The starting design is a nanobody of 117 residues, modelled against a lysozyme. All structures and binding outcomes here are computational predictions, not experimental measurements.

Target sequence: MQISAEGLKIIQSAEKFEPKFYYENAHIATVGWGHALTTPAGQLIDYDVFGRAKADQLAREAMQRMFGKQEITVPEADALLTKDLARFVAAVNAVADDKTYQCEFDAMVSMAFNIGTAGFASSAVARLHKAGNRKVGQVSMSALSAAAKNKASPTDIKIAFVRWSNVNGAYSLGLFRRRLAEIMVYGGMKAEDALKTAWSFKG

Starting design: QWQLVESGGGLVQAGGSLRLSCTASGFPFSKYNLGWYRQTAGNEREWVAFISSGGDIEYADSVKGRFTISRDNAKNTVYLQMNSLKPEDTAVYYCAADRGRYGPPSWGQGTPVTVSS

Folding the sequences together gives this model.
Amino acid sequence: MQISAEGLKIIQSAEKFEPKFYYENAHIATVGWGHALTTPAGQLIDYDVFGRAKADQLAREAMQRMFGKQEITVPEADALLTKDLARFVAAVNAVADDKTYQCEFDAMVSMAFNIGTAGFASSAVARLHKAGNRKVGQVSMSALSAAAKNKASPTDIKIAFVRWSNVNGAYSLGLFRRRLAEIMVYGGMKAEDALKTAWSFKG
Amino acid sequence: QWQLVESGGGLVQAGGSLRLSCTASGFPFSKYNLGWYRQTAGNEREWVAFISSGGDIEYADSVKGRFTISRDNAKNTVYLQMNSLKPEDTAVYYCAADRGRYGPPSWGQGTPVTVSS
């Protein structure tokens, strides 16, 4: 299967478009829809590794090498995202089957893009989906927030998603809202509505 | 440069315990997800346990209840406490570190574990 426009809407809403390189929260030089810049040897341009001045130089060189310029367009960022998604699509295809709905696939690709292929492959989301335990049912945002904060056992697909709501060992409302939107899309809601509903939750 | 070094493997009798360690150098360990994998002769590498940079933990069904993964970010080390070992746990154990969406995992060289009956 391949990601649809609905799955792309989740990713693009969460990643925001940036035409110039910037350092995201993990201090990695990044551009477009969350594309990580690398040295010619394939090493991540992390300013904790290189120092800020050297990382800036390497990032400018990467931009010049890849694009011949320091500012990219939305179509260029879209092409990068399509290429970057290939390994996440492959990770989700490893647990998908002929009964997997497109909305389920899209939500899982969005999650894998955020947490990584190893994290997704190891997740209770991947395990429960592969086992056929795919029913979302009713979504209580407050009950799921409590489950995420208490790290409740991942006995259903909703709890399995929200278990991935932490940054540096602490609950993140931003990640929780992303997991909520992914749950709602997994259950068949359109991405625009899922995003609006998830971001309406305040705590 | 960037290294993952496993230790703590060896020979143990069934029912015994071992603690594996994997020490990282040359990268910001706390930002990485860590995992343990194992490989037996003639088979593909099998996932065993995972701990995210955010502290989320998962286990393979075959080891759940017997193995415990943990990490110490101050020591740049991930651990696998293996209790109630069975002959089926005999394998070369690898640690892996990945930066989530930013690239594929980096691997250690492995530490052999033999569980004798």

Numbering is sequential along each chain, not by an antibody scheme. The binder's CDR3 loop pairs Arg99 with target Asp46 and Arg101 with target Glu15, while its Tyr102 lies against a hydrophobic patch. CDR1 meets target Asp48 and Val49, and CDR2 rests Phe50 on target Ala118, Gly119, Ser122 and Trp164.

## Trial 1: D56N

Binder Asp56, in CDR2, hydrogen-bonds to target Asn166. What happens when D56N removes its charge?

The calculation favors the change, making this design the baseline. Asn56 hydrogen-bonds to the backbone of target Arg163 and rests against target Trp164. An amide can donate hydrogen bonds where a carboxylate cannot, which may explain the gain.

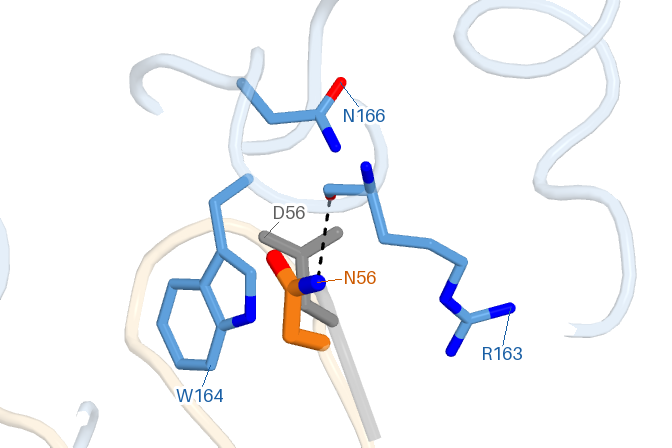
D56N beside target Arg163, Trp164 and Asn166, with the old side chain gray, the new one orange and target residues blue. Here and below, any dashes link polar atoms that lie close in one sampled model; the text goes by what most predictions agree on, which may be fewer bonds.

## Trial 2: N56F and E58W

Binder Asn56 engages target Arg163 and Trp164, while binder Glu58 touches target Ser122 and Ser123 and forms a salt bridge with target Arg127. How do two aromatics, N56F and E58W, fare here?

They are strongly disfavored, and the model finds no reliable placement for the binder. Added bulk or lost polar bonds could be responsible, but neither change is tested alone.

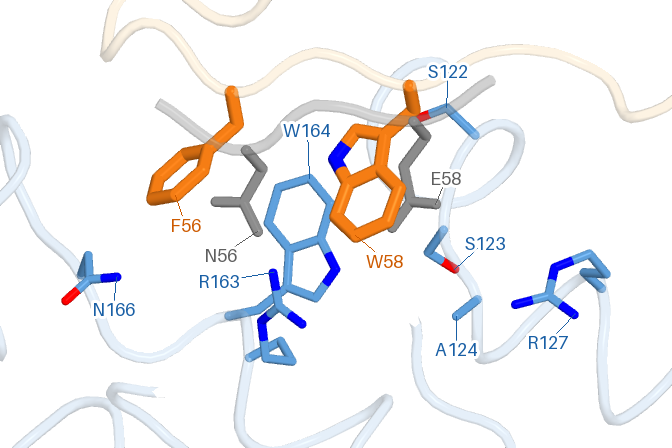
N56F and E58W with target Ser122, Arg127, Arg163 and Trp164.

## Trial 3: N56E and G100S

Binder Asn56 bonds to the target backbone, while Gly100 in CDR3 grazes target Ile115 and Gly116. What follows from N56E with G100S?

The calculation strongly disfavors the pair. Glu56 touches target Arg163 and Trp164 but trades the backbone bond for one to target Asn166. Ser100 contacts target Ile115, and binder Arg99 loses its bond to target Ala26. The restored charge or a disturbed CDR3 might be at fault.

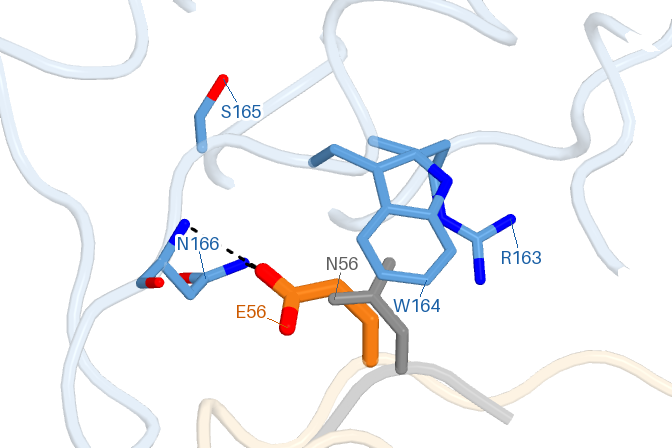
N56E with target Arg163, Trp164 and Asn166.

## Trial 4: Y102L

In CDR3, Tyr102 hydrogen-bonds to target Glu24 and lies against target Ile28, Ala36 and Leu44. How does Y102L compare?

It is disfavored. Leucine keeps the hydrophobic contacts but loses Glu24, and binder Arg99 slips off target Ala26 and Ile28. Despite new contacts elsewhere, a nonpolar side chain seems only a partial substitute for the ring and hydroxyl.

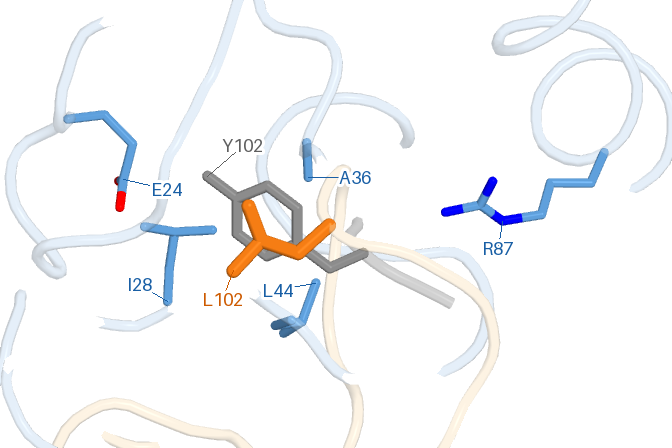
Y102L with target Glu24, Ile28, Ala36 and Leu44.

## Trial 5: R101D

Binder Arg101 pairs with target Glu15, bonds through its backbone to target Arg87, and lies along target Phe88, Phe113 and Asn114. The target's positive Arg178 is also close. What does reversing the charge with R101D do?

The reversal is strongly disfavored. In an altered pose, Asp101 hydrogen-bonds to target Thr117, and binder Asn56 and Tyr102 lose their hydrogen bonds. A short acid probably cannot span the aromatic surface or tolerate Glu15.

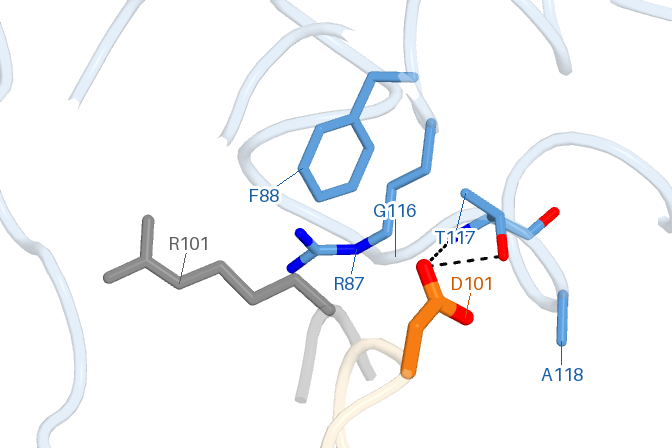
R101D near target Arg87, Phe88 and Thr117, with the old binder laid onto the new pose.

## Trial 6: R101L

Binder Arg101 has both charged and aromatic partners. How does the nonpolar R101L fare?

The calculation disfavors it heavily and yields no trustworthy pose. Hydrophobicity alone apparently cannot replace arginine's reach and charge.

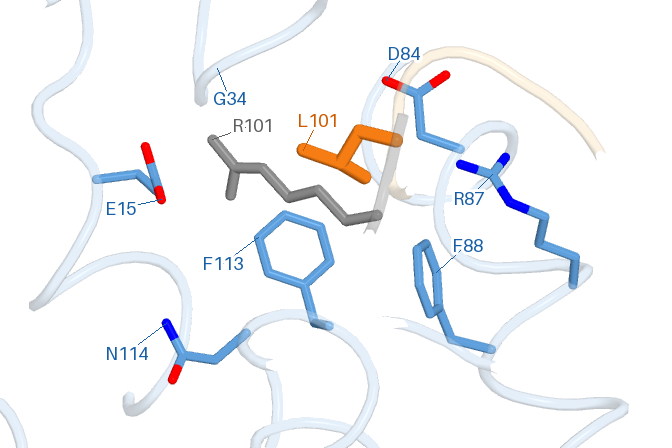
R101L with target Glu15, Phe88 and Phe113.

## Trial 7: Y102E

Binder Tyr102 spans target Glu24 and the hydrophobic patch. What is the effect of Y102E?

This change is strongly disfavored. Glu102 retains only target Leu44. A charge beside nonpolar residues and another acid plausibly explains why it fares worse than leucine.

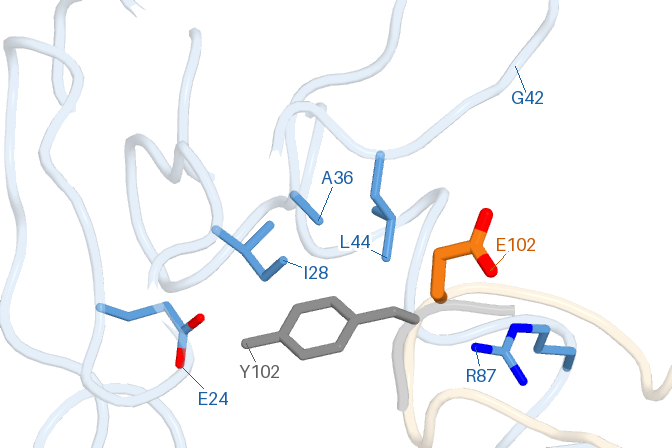
Y102E with target Glu24, Ile28 and Leu44.

## Trial 8: G54K

Gly54 in CDR2 brushes target Asn166, Asn168 and Gly169. What happens when G54K adds a long side chain?

The baseline is favored by a wide margin. Lys54 contacts target Asn166, Val167 and Asn168, and binder Glu58 gains a salt bridge to target Arg163, but binder Trp47, Ser52 and Asn56 lose contacts. Making room for lysine probably displaces its neighbors.

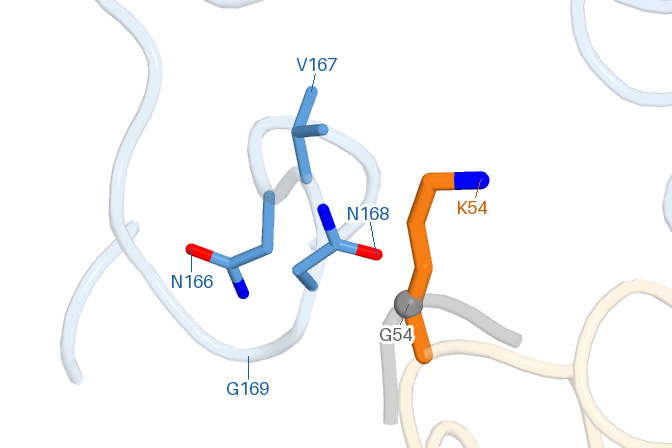
G54K with target Asn166, Val167 and Asn168.

## Trial 9: P105T

Pro105 in CDR3 has no lasting contact with the target. How does P105T compare?

The calculation favors it, and it joins D56N in the baseline. Thr105 also lacks a steady partner, though binder Arg101 gains a hydrogen bond to the backbone of target Gly34. Removing proline may let the loop settle, but the contacts do not establish the cause.

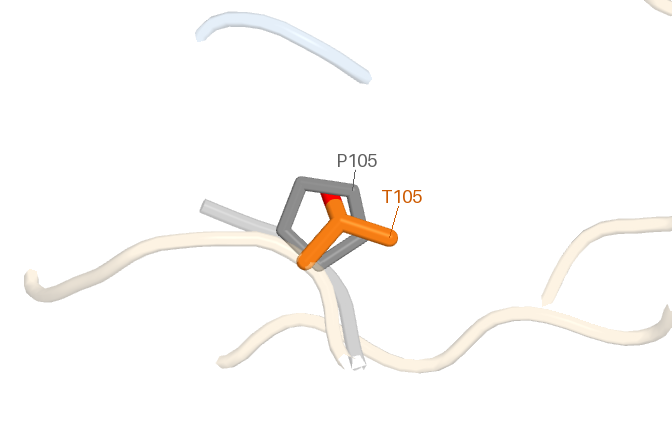
P105T, with no target residue close enough to draw.

## Trial 10: S52Y

Ser52 in CDR2 sits against target Trp164. How does S52Y fare beside that ring?

It is strongly disfavored. Tyr52 touches Trp164 and bonds to the backbone of target Gly119, but binder Phe50 and Asn56 lose Trp164, and binder Trp47 loses its bond to target Ser122. The larger residue seems to crowd out existing contacts.

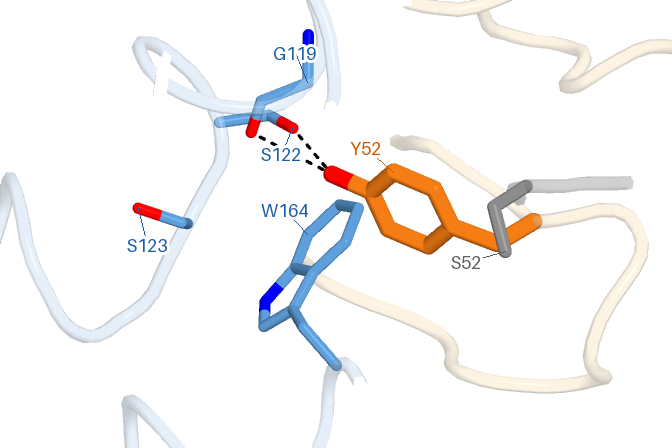
S52Y with target Gly119, Ser122 and Trp164.

## Trial 11: E58Q

Binder Glu58 pairs with target Arg127. What does E58Q, similar in shape but neutral, do?

The calculation strongly disfavors it. Gln58 still touches target Ser122 and Ser123, but the salt bridge disappears, as do hydrogen bonds to target Ser122 and Gly34 from elsewhere in the binder. The charge itself appears important.

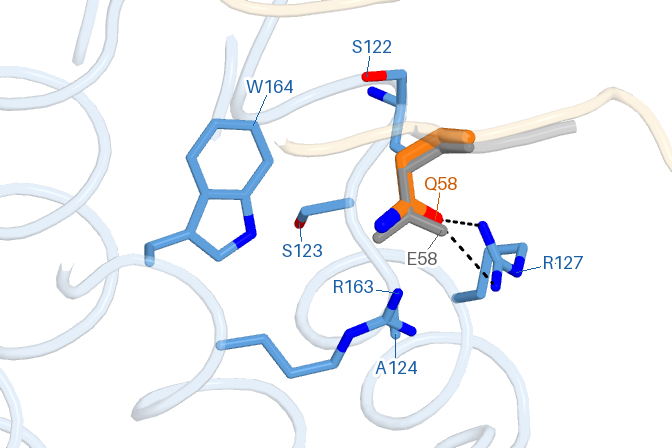
E58Q with target Ser122, Ser123 and Arg127.

## Trial 12: F29I and N56D

Phe29 in CDR1 has no steady target partner, whereas binder Asn56 engages target Arg163 and Trp164. What comes of F29I with N56D?

The combination is disfavored. Ile29 gains no partner, and Asp56 only skims the target. This agrees with the earlier preference for asparagine, although F29I may contribute.

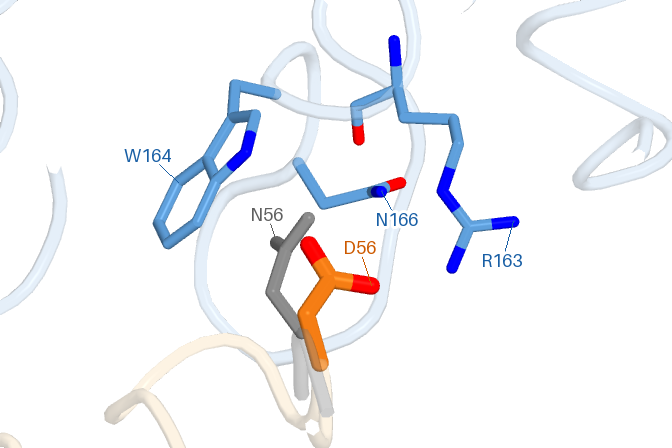
N56D with target Arg163, Trp164 and Asn166.

## Trial 13: K31R and N33D

In CDR1, Lys31 bonds to the backbone of target Ala26 and pairs with target Asp46 and Asp48, while binder Asn33 grazes target Ile115. How do K31R and N33D fare together?

They are favored, and both enter the baseline. Arg31 keeps Asp48, gives up Ala26 and Asp46, and hydrogen-bonds to target His27 and the backbone of target Asn25. Binder Pro28 also gains contact with Asp48, while Asp33 still only grazes Ile115. Arginine's broad donor group may suit this target loop, but credit cannot be divided between the changes.

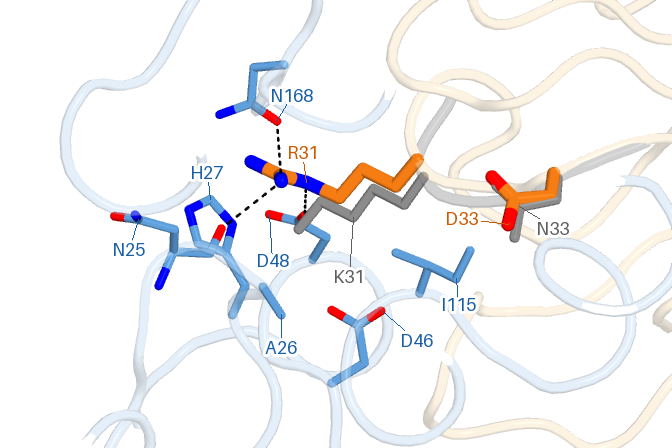
K31R and N33D with target Asn25, His27, Asp48 and Ile115.

## Trial 14: R101E

Binder Arg101 now engages target Gly34 as well as Glu15 and the phenylalanines. What does R101E, a longer acid than aspartate, do?

It is strongly disfavored, with no dependable pose. As with aspartate and leucine, losing the salt bridge to Glu15 is a likely cause.

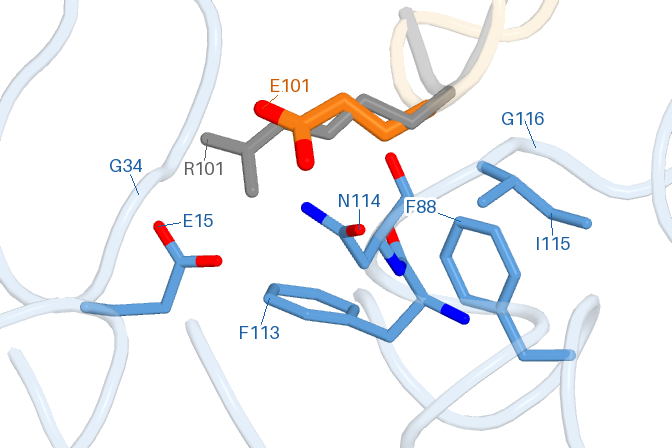
R101E with target Glu15, Gly34, Phe88 and Phe113.

## Trial 15: D33T

Binder Asp33 makes only glancing contact with target Ile115. What is the effect of D33T?

The calculation disfavors it by a large margin. Thr33 has no steady partner. CDR3 gains contacts, but binder Pro28 leaves target Asp48 and Val49, and binder Phe50 leaves target Ala118. Local contacts do not explain the penalty, which may reflect shifted loops.

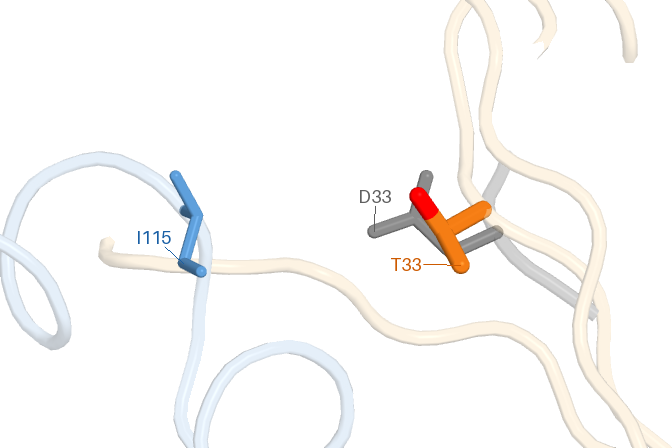
D33T with target Ile115.

## The resulting design

The best design comes from trial 13 and carries K31R, N33D, D56N and P105T. The calculation strongly favors it over the start and predicts its interface with confidence.

Final sequence: QWQLVESGGGLVQAGGSLRLSCTASGFPFSRYDLGWYRQTAGNEREWVAFISSGGNIEYADSVKGRFTISRDNAKNTVYLQMNSLKPEDTAVYYCAADRGRYGPTSWGQGTPVTVSS

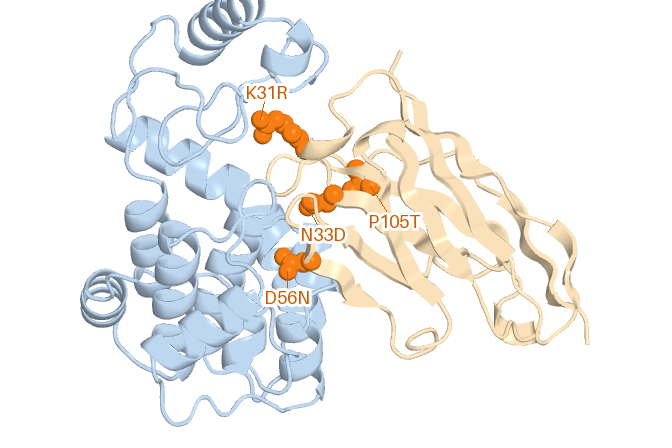
The final complex, with the target pale blue, the binder pale orange and side chains that differ from the start as orange spheres.

In CDR3, the predictions favor arginine at 101, against target Glu15, Phe88 and Phe113, and tyrosine at 102, on target Ile28, Ala36 and Leu44. In CDR2, they favor an acid at 58 facing target Arg127 and a neutral amide at 56 beside target Trp164. Binder Arg31 and Asp33 are favored together, as is threonine over proline at 105. Binder Trp47, Phe50 and Arg99 also carry the modelled interface, though no trial varies them.

The predictions argue against acids at binder positions 101 and 102, bulky side chains at 52 and 54, and threonine at 33. Several disfavored designs gain contacts, so each new contact is best weighed against those its neighbors lose.